The surface this nanobody covered on its target, a HotDog ACOT-type domain-containing protein, consisted mostly of beta strands, bordered by part of a helix and a few loop residues. It offered a mix of exposed backbone, hydrophobic side chains and charges. All structures and binding effects described here were predicted by computation, and none was measured.

Target sequence: MTSTTTVPPIEARMAEIVFPNHTNHMGTLFGGQALAWMDKAAFLAASRYARRAVVTARSEQVDFKLPIRQGQMVETIARVVSVGRSSIKVEVELIAEDLLSGARELCTRGHFVMIALDADGKPTSVPPLSTDADRAESD

Starting nanobody: QVQLVESGGGLVQSGDSLRLSCTASGRTSGIRSMGWYRQAPGKRRELVADIILGDDTEYADSVKGRFTISRDNTKDTVYLQMNSLKPEDTAVYYCNAFDSGGFQNYWGKGTQVTVSS

Structure prediction before any mutation:
Amino acid sequence: MTSTTTVPPIEARMAEIVFPNHTNHMGTLFGGQALAWMDKAAFLAASRYARRAVVTARSEQVDFKLPIRQGQMVETIARVVSVGRSSIKVEVELIAEDLLSGARELCTRGHFVMIALDADGKPTSVPPLSTDADRAESD
Amino acid sequence: QVQLVESGGGLVQSGDSLRLSCTASGRTSGIRSMGWYRQAPGKRRELVADIILGDDTEYADSVKGRFTISRDNTKDTVYLQMNSLKPEDTAVYYCNAFDSGGFQNYWGKGTQVTVSS
């Protein structure tokens, strides 16, 4: 088994179908459920980037642009956009897709700051983020 | 469950310095970051400076080299040292803390900073 390249993964994607138990009485996805999916995707992107335990250290204000409705698919896309010594900033988007027509809309965007932890639960170093070439390549 | 109290705002002249402080009280053990945002009239609230567990910091480009965030580990207090103030720094400055246990942001009431030319 060969080792990975020097470029850690910077993206995680999740897909969910919006069921009635995810929604309020109007059939619109609860904001708390949206945040839970976004935090999970940020955790996955940061975990895979750092290969360390991670916790959420900051959630910036989430921009709920459009409602997400029962029966839609939601693709949650998390991308590492910057790093510090032990911190990883992740941009997360929720994209709703109509399963029959295939129409897609960006509905929600937010940023999360994750901290990488060592075995003792203390902040630990993460790899430096590669140059803009990595972002352009993955776009 | 967390309360944030800011102090140190005021009216100053261009080129002056101010130091803001913010103290968190209540159930603070889950706080993983504290920082400062600002909002000028008619503009969106923007991040000014942030400090997280492990002491990584983030600054808005417009304040780098002039502002410094620091933390008093024993008192759940963060400070924003603002040097070489400019009229464009005029805004209400809000303290922010993030509690990772409750996945919740807390905000102070804000303190006005006004920089005259």
């Amino acid at each position: 088994m060969t080792s990975t390249t020097t470029v850690p993964p910077i993206e995680a994607r999740m897909a969910e179908i919006v069921f009635p138990n995810h929604t309020n009485h109007m059939g619109t996805l609860f904001g708390g459920q949206a945040l839970a999916w976004m935090d999970k995707a940020a955790f996955l992107a940061a975990s895979r980037y750092a290969r360390r335990a991670v916790v959420t250290a900051r959630s910036e204000q989430v921009d709920f642009k459009l409602p997400i409705r029962q029966g839609q698919m939601v693709e949650t896309i998390a991308r590492v956009v910057s790093v510090g010594r032990s911190s990883i900033k992740v941009e997360v988007e929720l994209i709703a897709e109509d399963l029959l027509s295939g129409a897609r809309e960006l509905c929600t965007r937010g940023h999360f700051v994750m901290i990488a932890l060592d075995a003792d639960g203390k902040p630990t170093s993460v790899p430096p983020l590669s140059t803009d070439a990595d972002r352009a390549e993955s776009d | 469950q967390v309360q944030l109290v800011e102090s140190g705002g005021g009216l100053v002249q261009s080129g002056d310095s101010l130091r803001l402080s913010c103290t968190a009280s209540g159930r603070t053990s889950g706080i993983r970051s504290m920082g400062w945002y600002r909002q000028a009239p008619g503009k969106r609230r923007e991040l000014v400076a942030d400090i997280i567990l492990g002491d990584d910091t983030e600054y808005a480009d417009s304040v780098k080299g002039r502002f410094t965030i620091s933390r008093d580990n024993t008192k759940d207090t963060v400070y924003l040292q603002m040097n070489s103030l400019k009229p464009e720094d005029t805004a209400v400055y809000y303290c922010n803390a993030f509690d990772s246990g409750g996945f919740q942001n807390y905000w102070g009431k804000g303190t006005q900073v006004t920089v005259s030319s």

Residues are numbered sequentially along each chain, not by an antibody scheme. Each step made one or more substitutions in the working design, meaning the best binder up to that point.

## Step 1: N96Q

N96Q, in CDR3, came out behind in the prediction and was dropped. The asparagine had no steady contact with the target, and with glutamine the nanobody could not be placed confidently. The contacts did not explain why one extra methylene mattered.

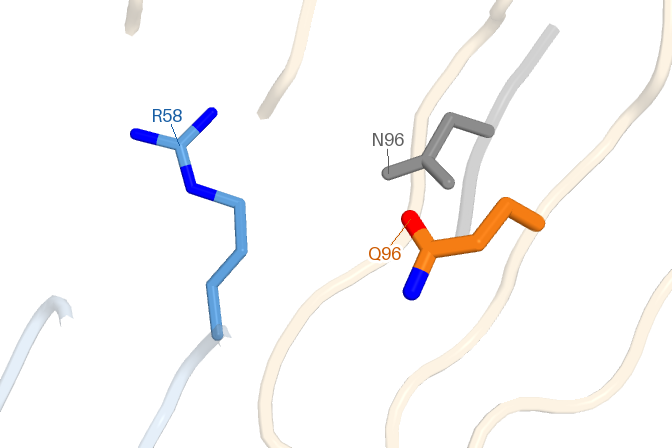
N96Q near target R58, with the old side chain in gray, the new one in orange and the target in blue. Only one of the repeated predictions is pictured each time, with dashes for its possible hydrogen bonds; the text counts only contacts that most of the models share.

## Step 2: S33R+D56Y+G101L

Predicted binding was far weaker with S33R+D56Y+G101L, which was discarded. In CDR1, S33 had hydrogen-bonded to the backbone of target A57. In CDR2, D56 had bonded to the backbone of target R85, S86 and S87, while CDR3's G101 had no lasting partner. No reliable complex emerged. Bulky replacements for two small hydrogen-bonding residues plausibly hurt, but their effects could not be separated.

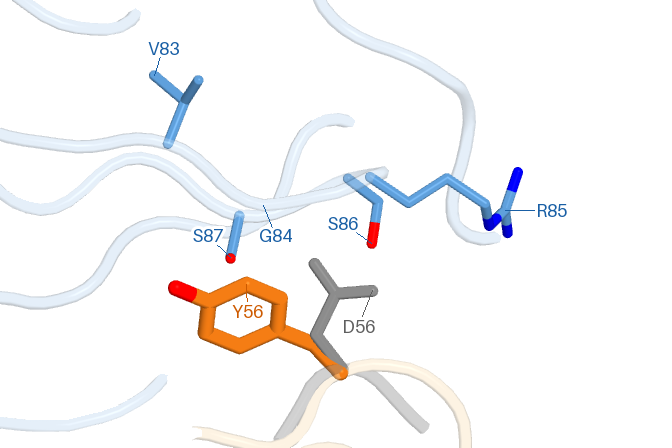
D56Y overlaid on the earlier design's pose, beside target residues V83 to S87.

## Step 3: G54E

G54E, in CDR2, was computed to be unfavorable and was not kept. The glycine had only grazed target R85 and P123, and the variant's position was uncertain. The loop may have needed glycine's flexibility or small size.

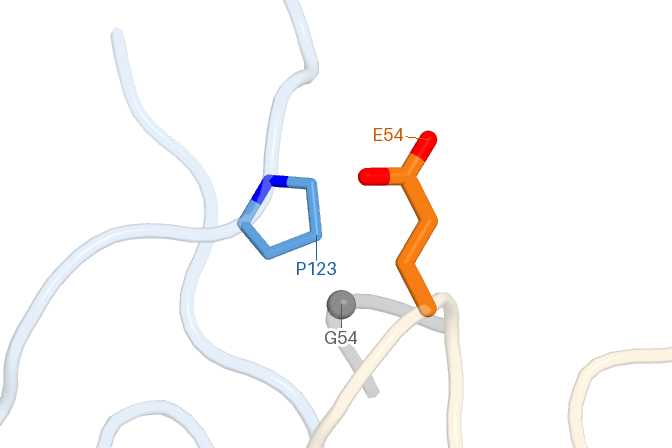
G54E laid onto the earlier design's pose, near target P123.

## Step 4: F98L

The CDR3 substitution F98L came out far behind in the prediction, leaving the starting design in place. The phenyl ring had lain along the target strand from T56 to S59, and leucine gave no dependable binding arrangement. A branched side chain was probably a poor stand-in for a flat ring there.

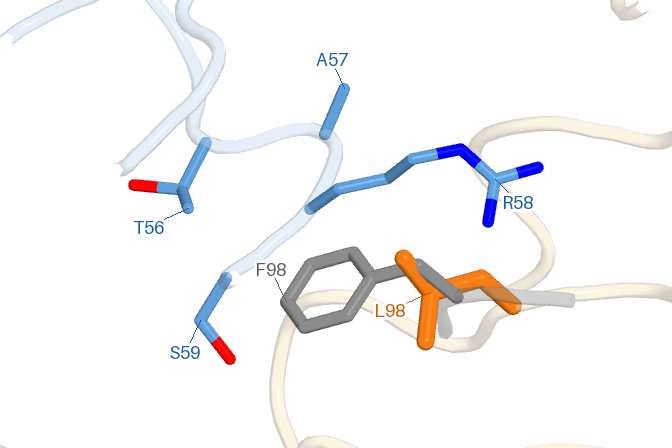
F98L with target T56, A57, R58 and S59.

## Step 5: R32F

With R32F in CDR1, predicted binding was stronger, and this became the working design. Arginine had rested against target A57, whereas phenylalanine covered both V55 and A57, a small hydrophobic patch that likely suited a nonpolar ring. Binder S33 also gained contact with target A57, and binder S100 bonded to the backbone of target T56, although binder F103 lost touch with that threonine.

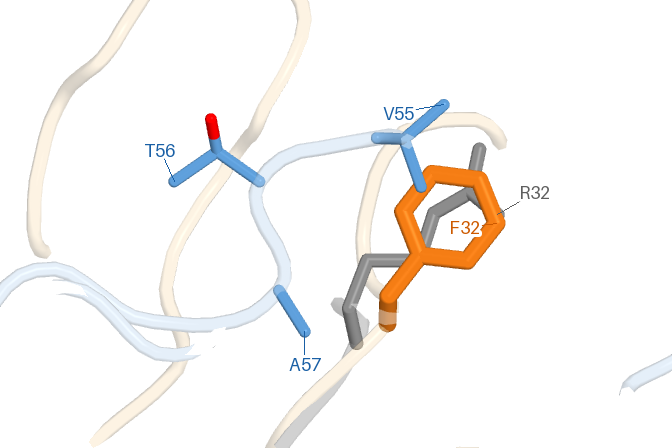
R32F with target V55, T56 and A57.

## Step 6: I52F

I52F, in CDR2, was computed to be highly favorable and joined R32F in the working design. Isoleucine had touched target S87 and I115. Phenylalanine kept I115 and exchanged S87 for R58 and V113. The larger ring apparently bridged the hydrophobic V113 and I115 surface and the arginine, whose long side chain makes a good partner for aromatics.

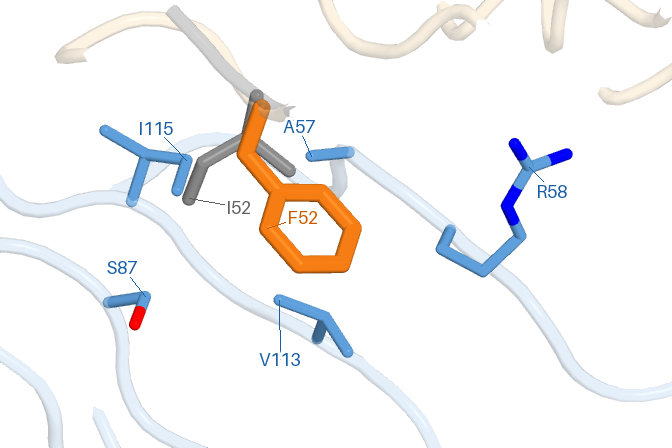
I52F among target A57, R58, S87, V113 and I115.

## Step 7: L53Y+G54Q+F98N

L53Y+G54Q+F98N fell far behind in the prediction and was set aside. Binder L53 had leaned on target P123, the G54 backbone had bonded to target R85, and F98 had covered target A57 to S59. The variant could not be positioned with confidence. Losing the ring at 98 was a reasonable suspect after step 4, though either CDR2 change could have contributed.

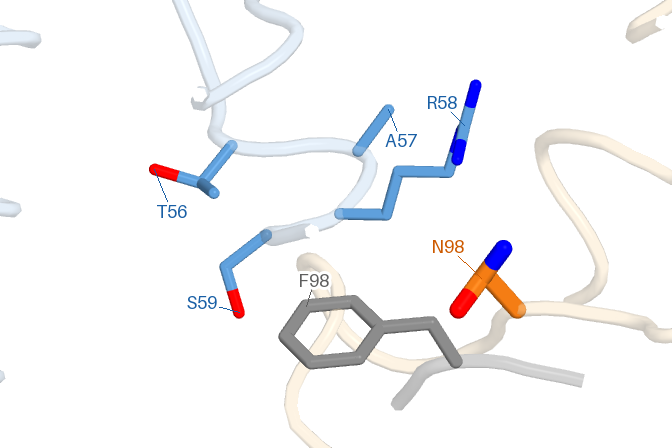
F98N beside target residues T56 to S59.

## Step 8: F98V

F98V made predicted binding weaker, so phenylalanine stayed. Where the ring had spanned target A57, R58 and S59, the short valine reached only R58. A new hydrogen bond from framework Y37 to target R58 apparently did not make up for the lost coverage.

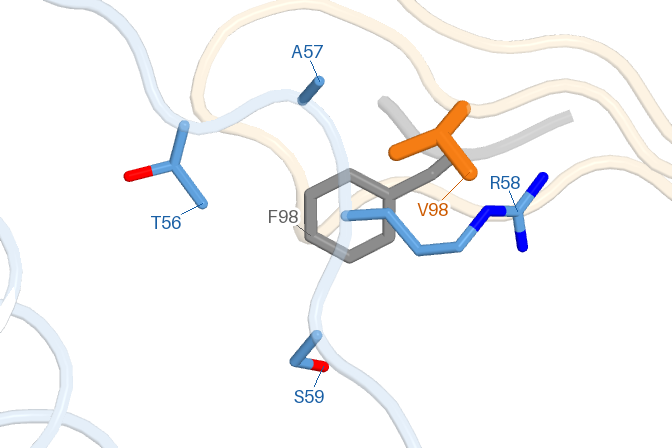
F98V with target T56, A57, R58 and S59.

## Step 9: F98L

F98L, now in a binder carrying F32 and F52, was again computed to be highly unfavorable and was rejected. The ring's contacts with target A57 to S59 gave way to an uncertain complex, despite the gains in the other loops. Why leucine fared worse than the smaller valine was not evident from the contacts.

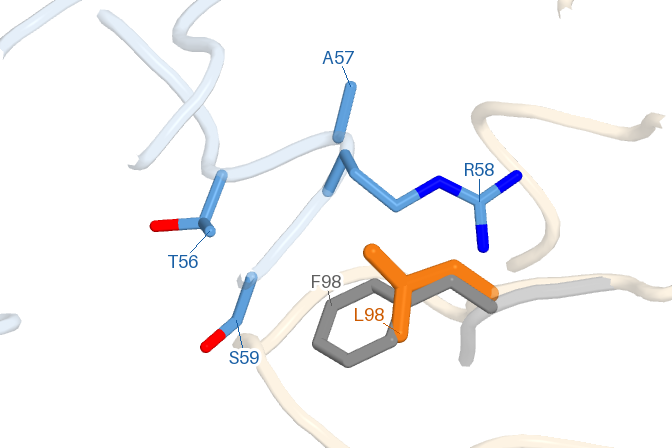
F98L superimposed on the earlier design's pose, along target T56 to S59.

## Step 10: A97R

A97R, in CDR3, came out behind in the prediction and was not adopted. Neither side chain made steady contact with the target, but binder S33 stopped resting against target A57. The effect was probably indirect, perhaps a loop shift to accommodate the long arginine.

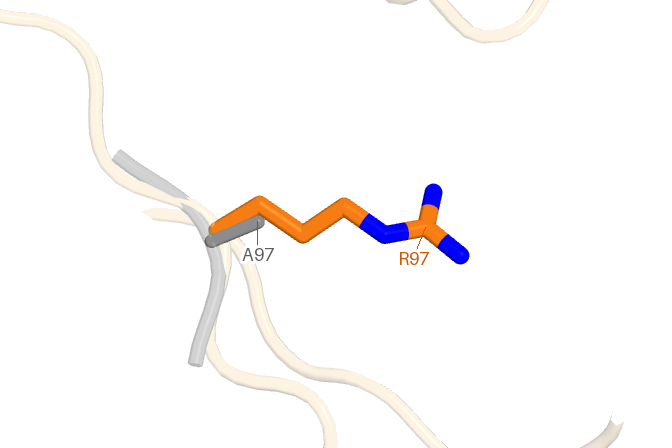
A97R, with no target residue close enough to be drawn.

## Step 11: F98W

Predicted binding was essentially unchanged by F98W, and the working design retained phenylalanine. Tryptophan covered target A57 to S59 as before, added T56 and hydrogen-bonded to S59, while binder F103 lost its own S59 contact. The site seemed to accept a larger aromatic, with gains and losses roughly cancelling.

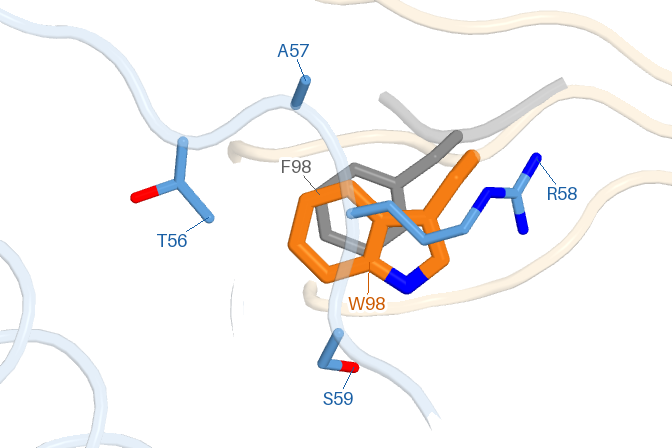
F98W alongside target residues T56 to S59.

## Step 12: F52S

F52S was computed to be unfavorable, and F52 remained. Serine merely brushed target I115, where the ring had engaged R58, V113 and I115. The bond from binder G54 to target R85 also disappeared, as did binder F103's contact with target S59. A small polar residue presumably left this largely nonpolar space unfilled.

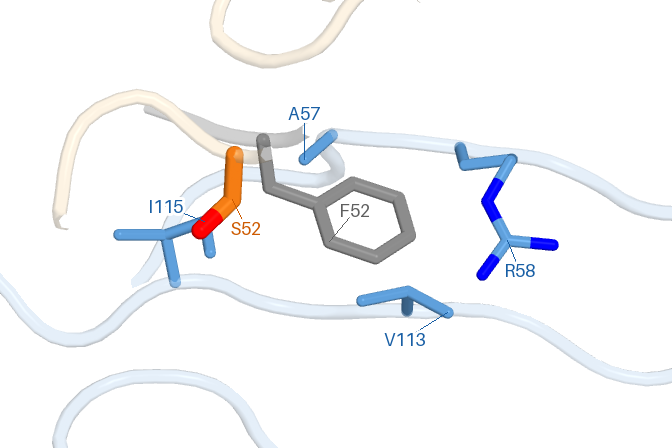
F52S with target A57, R58, V113 and I115.

## Step 13: D56A

Predicted binding became much weaker with D56A, which was discarded. Aspartate had nestled against target G84, R85 and S87, hydrogen-bonding to the backbone of R85 through S87 and to the S87 side chain. Alanine hardly reached S87, and binder S33 and G54 lost interactions with target A57 and R85, respectively. A carboxylate can accept bonds from several backbone amides at once, so this single substitution suggested that D56 anchored CDR2.

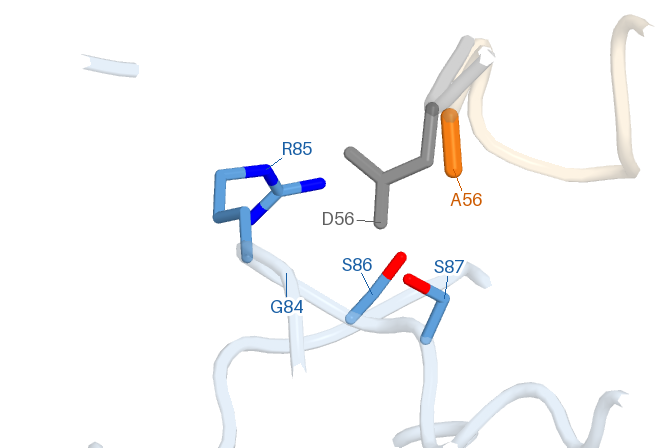
D56A beside target G84, R85, S86 and S87.

## Step 14: F52Y+D56R+F103D

F52Y+D56R+F103D came out far behind in the prediction and was dropped. No trustworthy complex was obtained. The substitutions added a hydroxyl to the ring facing target V113 and I115, reversed the charge of the CDR2 anchor, and removed a CDR3 ring that had touched target D39, S59 and F112. An aspartate near target D39 might also have been repelled, but no single cause was isolated.

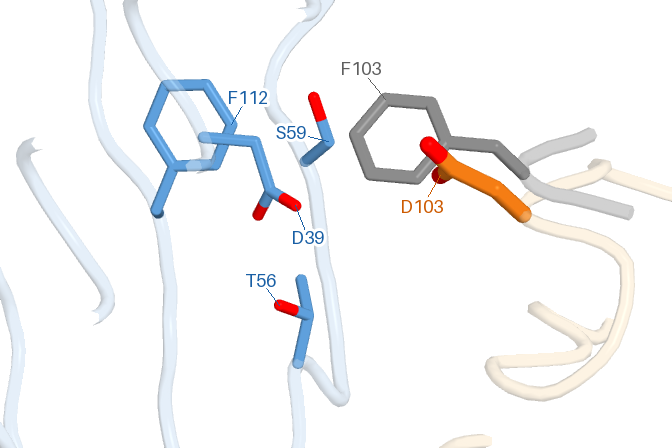
F103D overlaid on the earlier design's pose, with target D39, T56, S59 and F112.

## Step 15: F32R+D50N+F98Y

F32R+D50N+F98Y came out ahead in the prediction and became the working design. The restored R32 kept contact with target V55 and A57 and bonded to the T56 backbone. In CDR2, D50N gave up a salt bridge to target R58, leaving only glancing contact with R58 and E60. Y98 lost target A57 but stayed on R58 and S59, hydrogen-bonding to the serine.

Around them, binder S33 and Y37 picked up interactions with target R58, and binder S100 settled against target T56. Binder S33 lost its bond to target A57, while binder F52 and F103 lost target I115 and S59, respectively. The gain belonged to the combination, and did not show that arginine alone was preferable at 32.

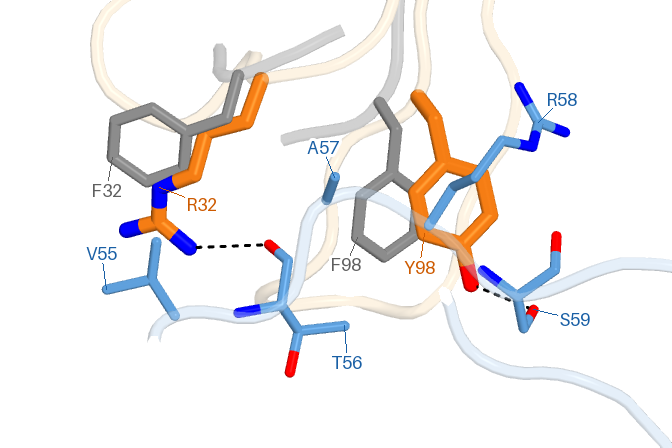
F98Y and F32R along target residues V55 to S59.

## Step 16: Y98M

Y98M was computed to be strongly unfavorable, so tyrosine was kept. Methionine still touched target R58 and S59 but made no hydrogen bond to the serine. Binder S33 regained its bond to target A57, while binder F103 lost target A36. Since phenylalanine had served without a hydroxyl, the missing ring probably mattered as well as the missing bond.

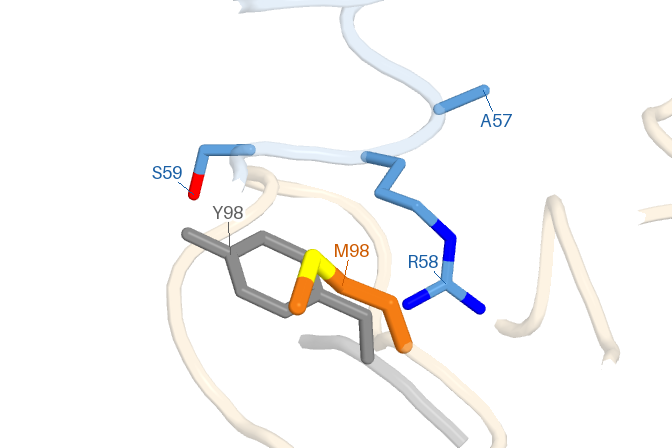
Y98M with target A57, R58 and S59.

## Step 17: S33R+N50D+Y98F

With S33R+N50D+Y98F, predicted binding was far weaker, and the working design stood. S33 had fitted against target A57 and bonded to R58, N50 had made only marginal contact, and Y98 had bonded to target S59. The variant's placement was unreliable. D50 and F98 had both appeared in earlier working designs, which cast suspicion on a bulky, positive R33 beside target R58, although S33R was never tested alone.

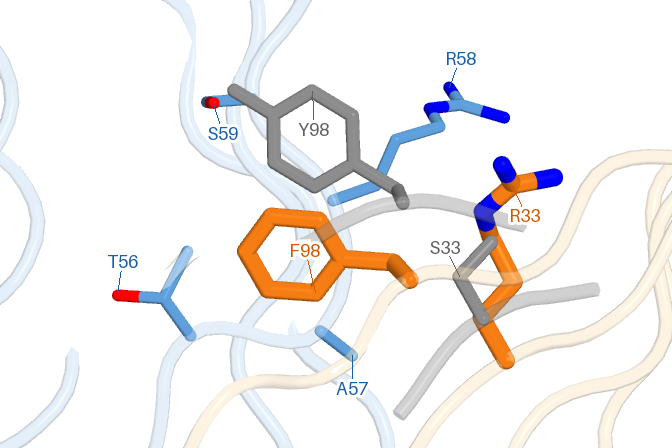
Y98F and S33R near target residues T56 to S59.

## What the predictions favored

The best design came from step 15 and carried D50N+I52F+F98Y relative to the start, with position 32 back at arginine. Its predicted binding was far stronger than the starting nanobody's, and its interface was modelled with confidence.

Final nanobody: QVQLVESGGGLVQSGDSLRLSCTASGRTSGIRSMGWYRQAPGKRRELVANIFLGDDTEYADSVKGRFTISRDNTKDTVYLQMNSLKPEDTAVYYCNAYDSGGFQNYWGKGTQVTVSS

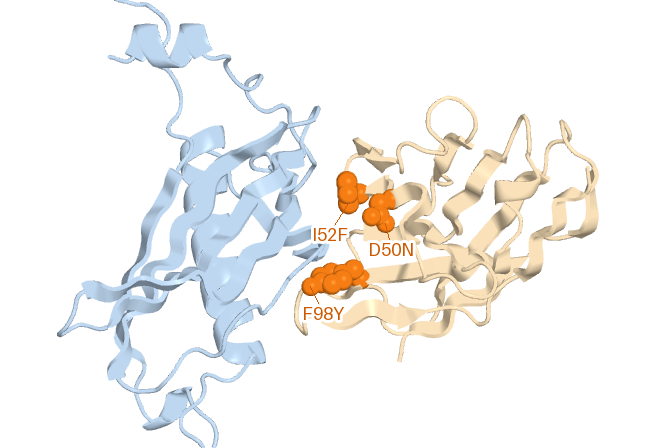
The whole final complex, with the target in pale blue, the binder in pale orange and the side chains that differ from the start as orange spheres.

The predictions favored a binder built around three positions: aspartate at 56 to hydrogen-bond with the target backbone from R85 to S87, phenylalanine at 52 against target R58 and V113, and an aromatic at 98 over target R58 and S59. At 98, phenylalanine and tryptophan were about equal, and tyrosine was part of the best combination.

Target R58 was central to the final model, bonding to binder S33, Y37, N96 and N105 without the original salt bridge. Binder F103 covered the target helix at L35, A36 and D39, though its contribution was never isolated. At binder position 32, phenylalanine was favorable as a single change, and arginine reached the same target patch in the final combination.

The predictions argued against nonaromatic residues at 98, serine at 52 and removal of the carboxylate at 56. They also disfavored the larger side chains tried at 54, 96 and 97, even though those positions had little target contact when changed, and, less certainly, arginine at 33.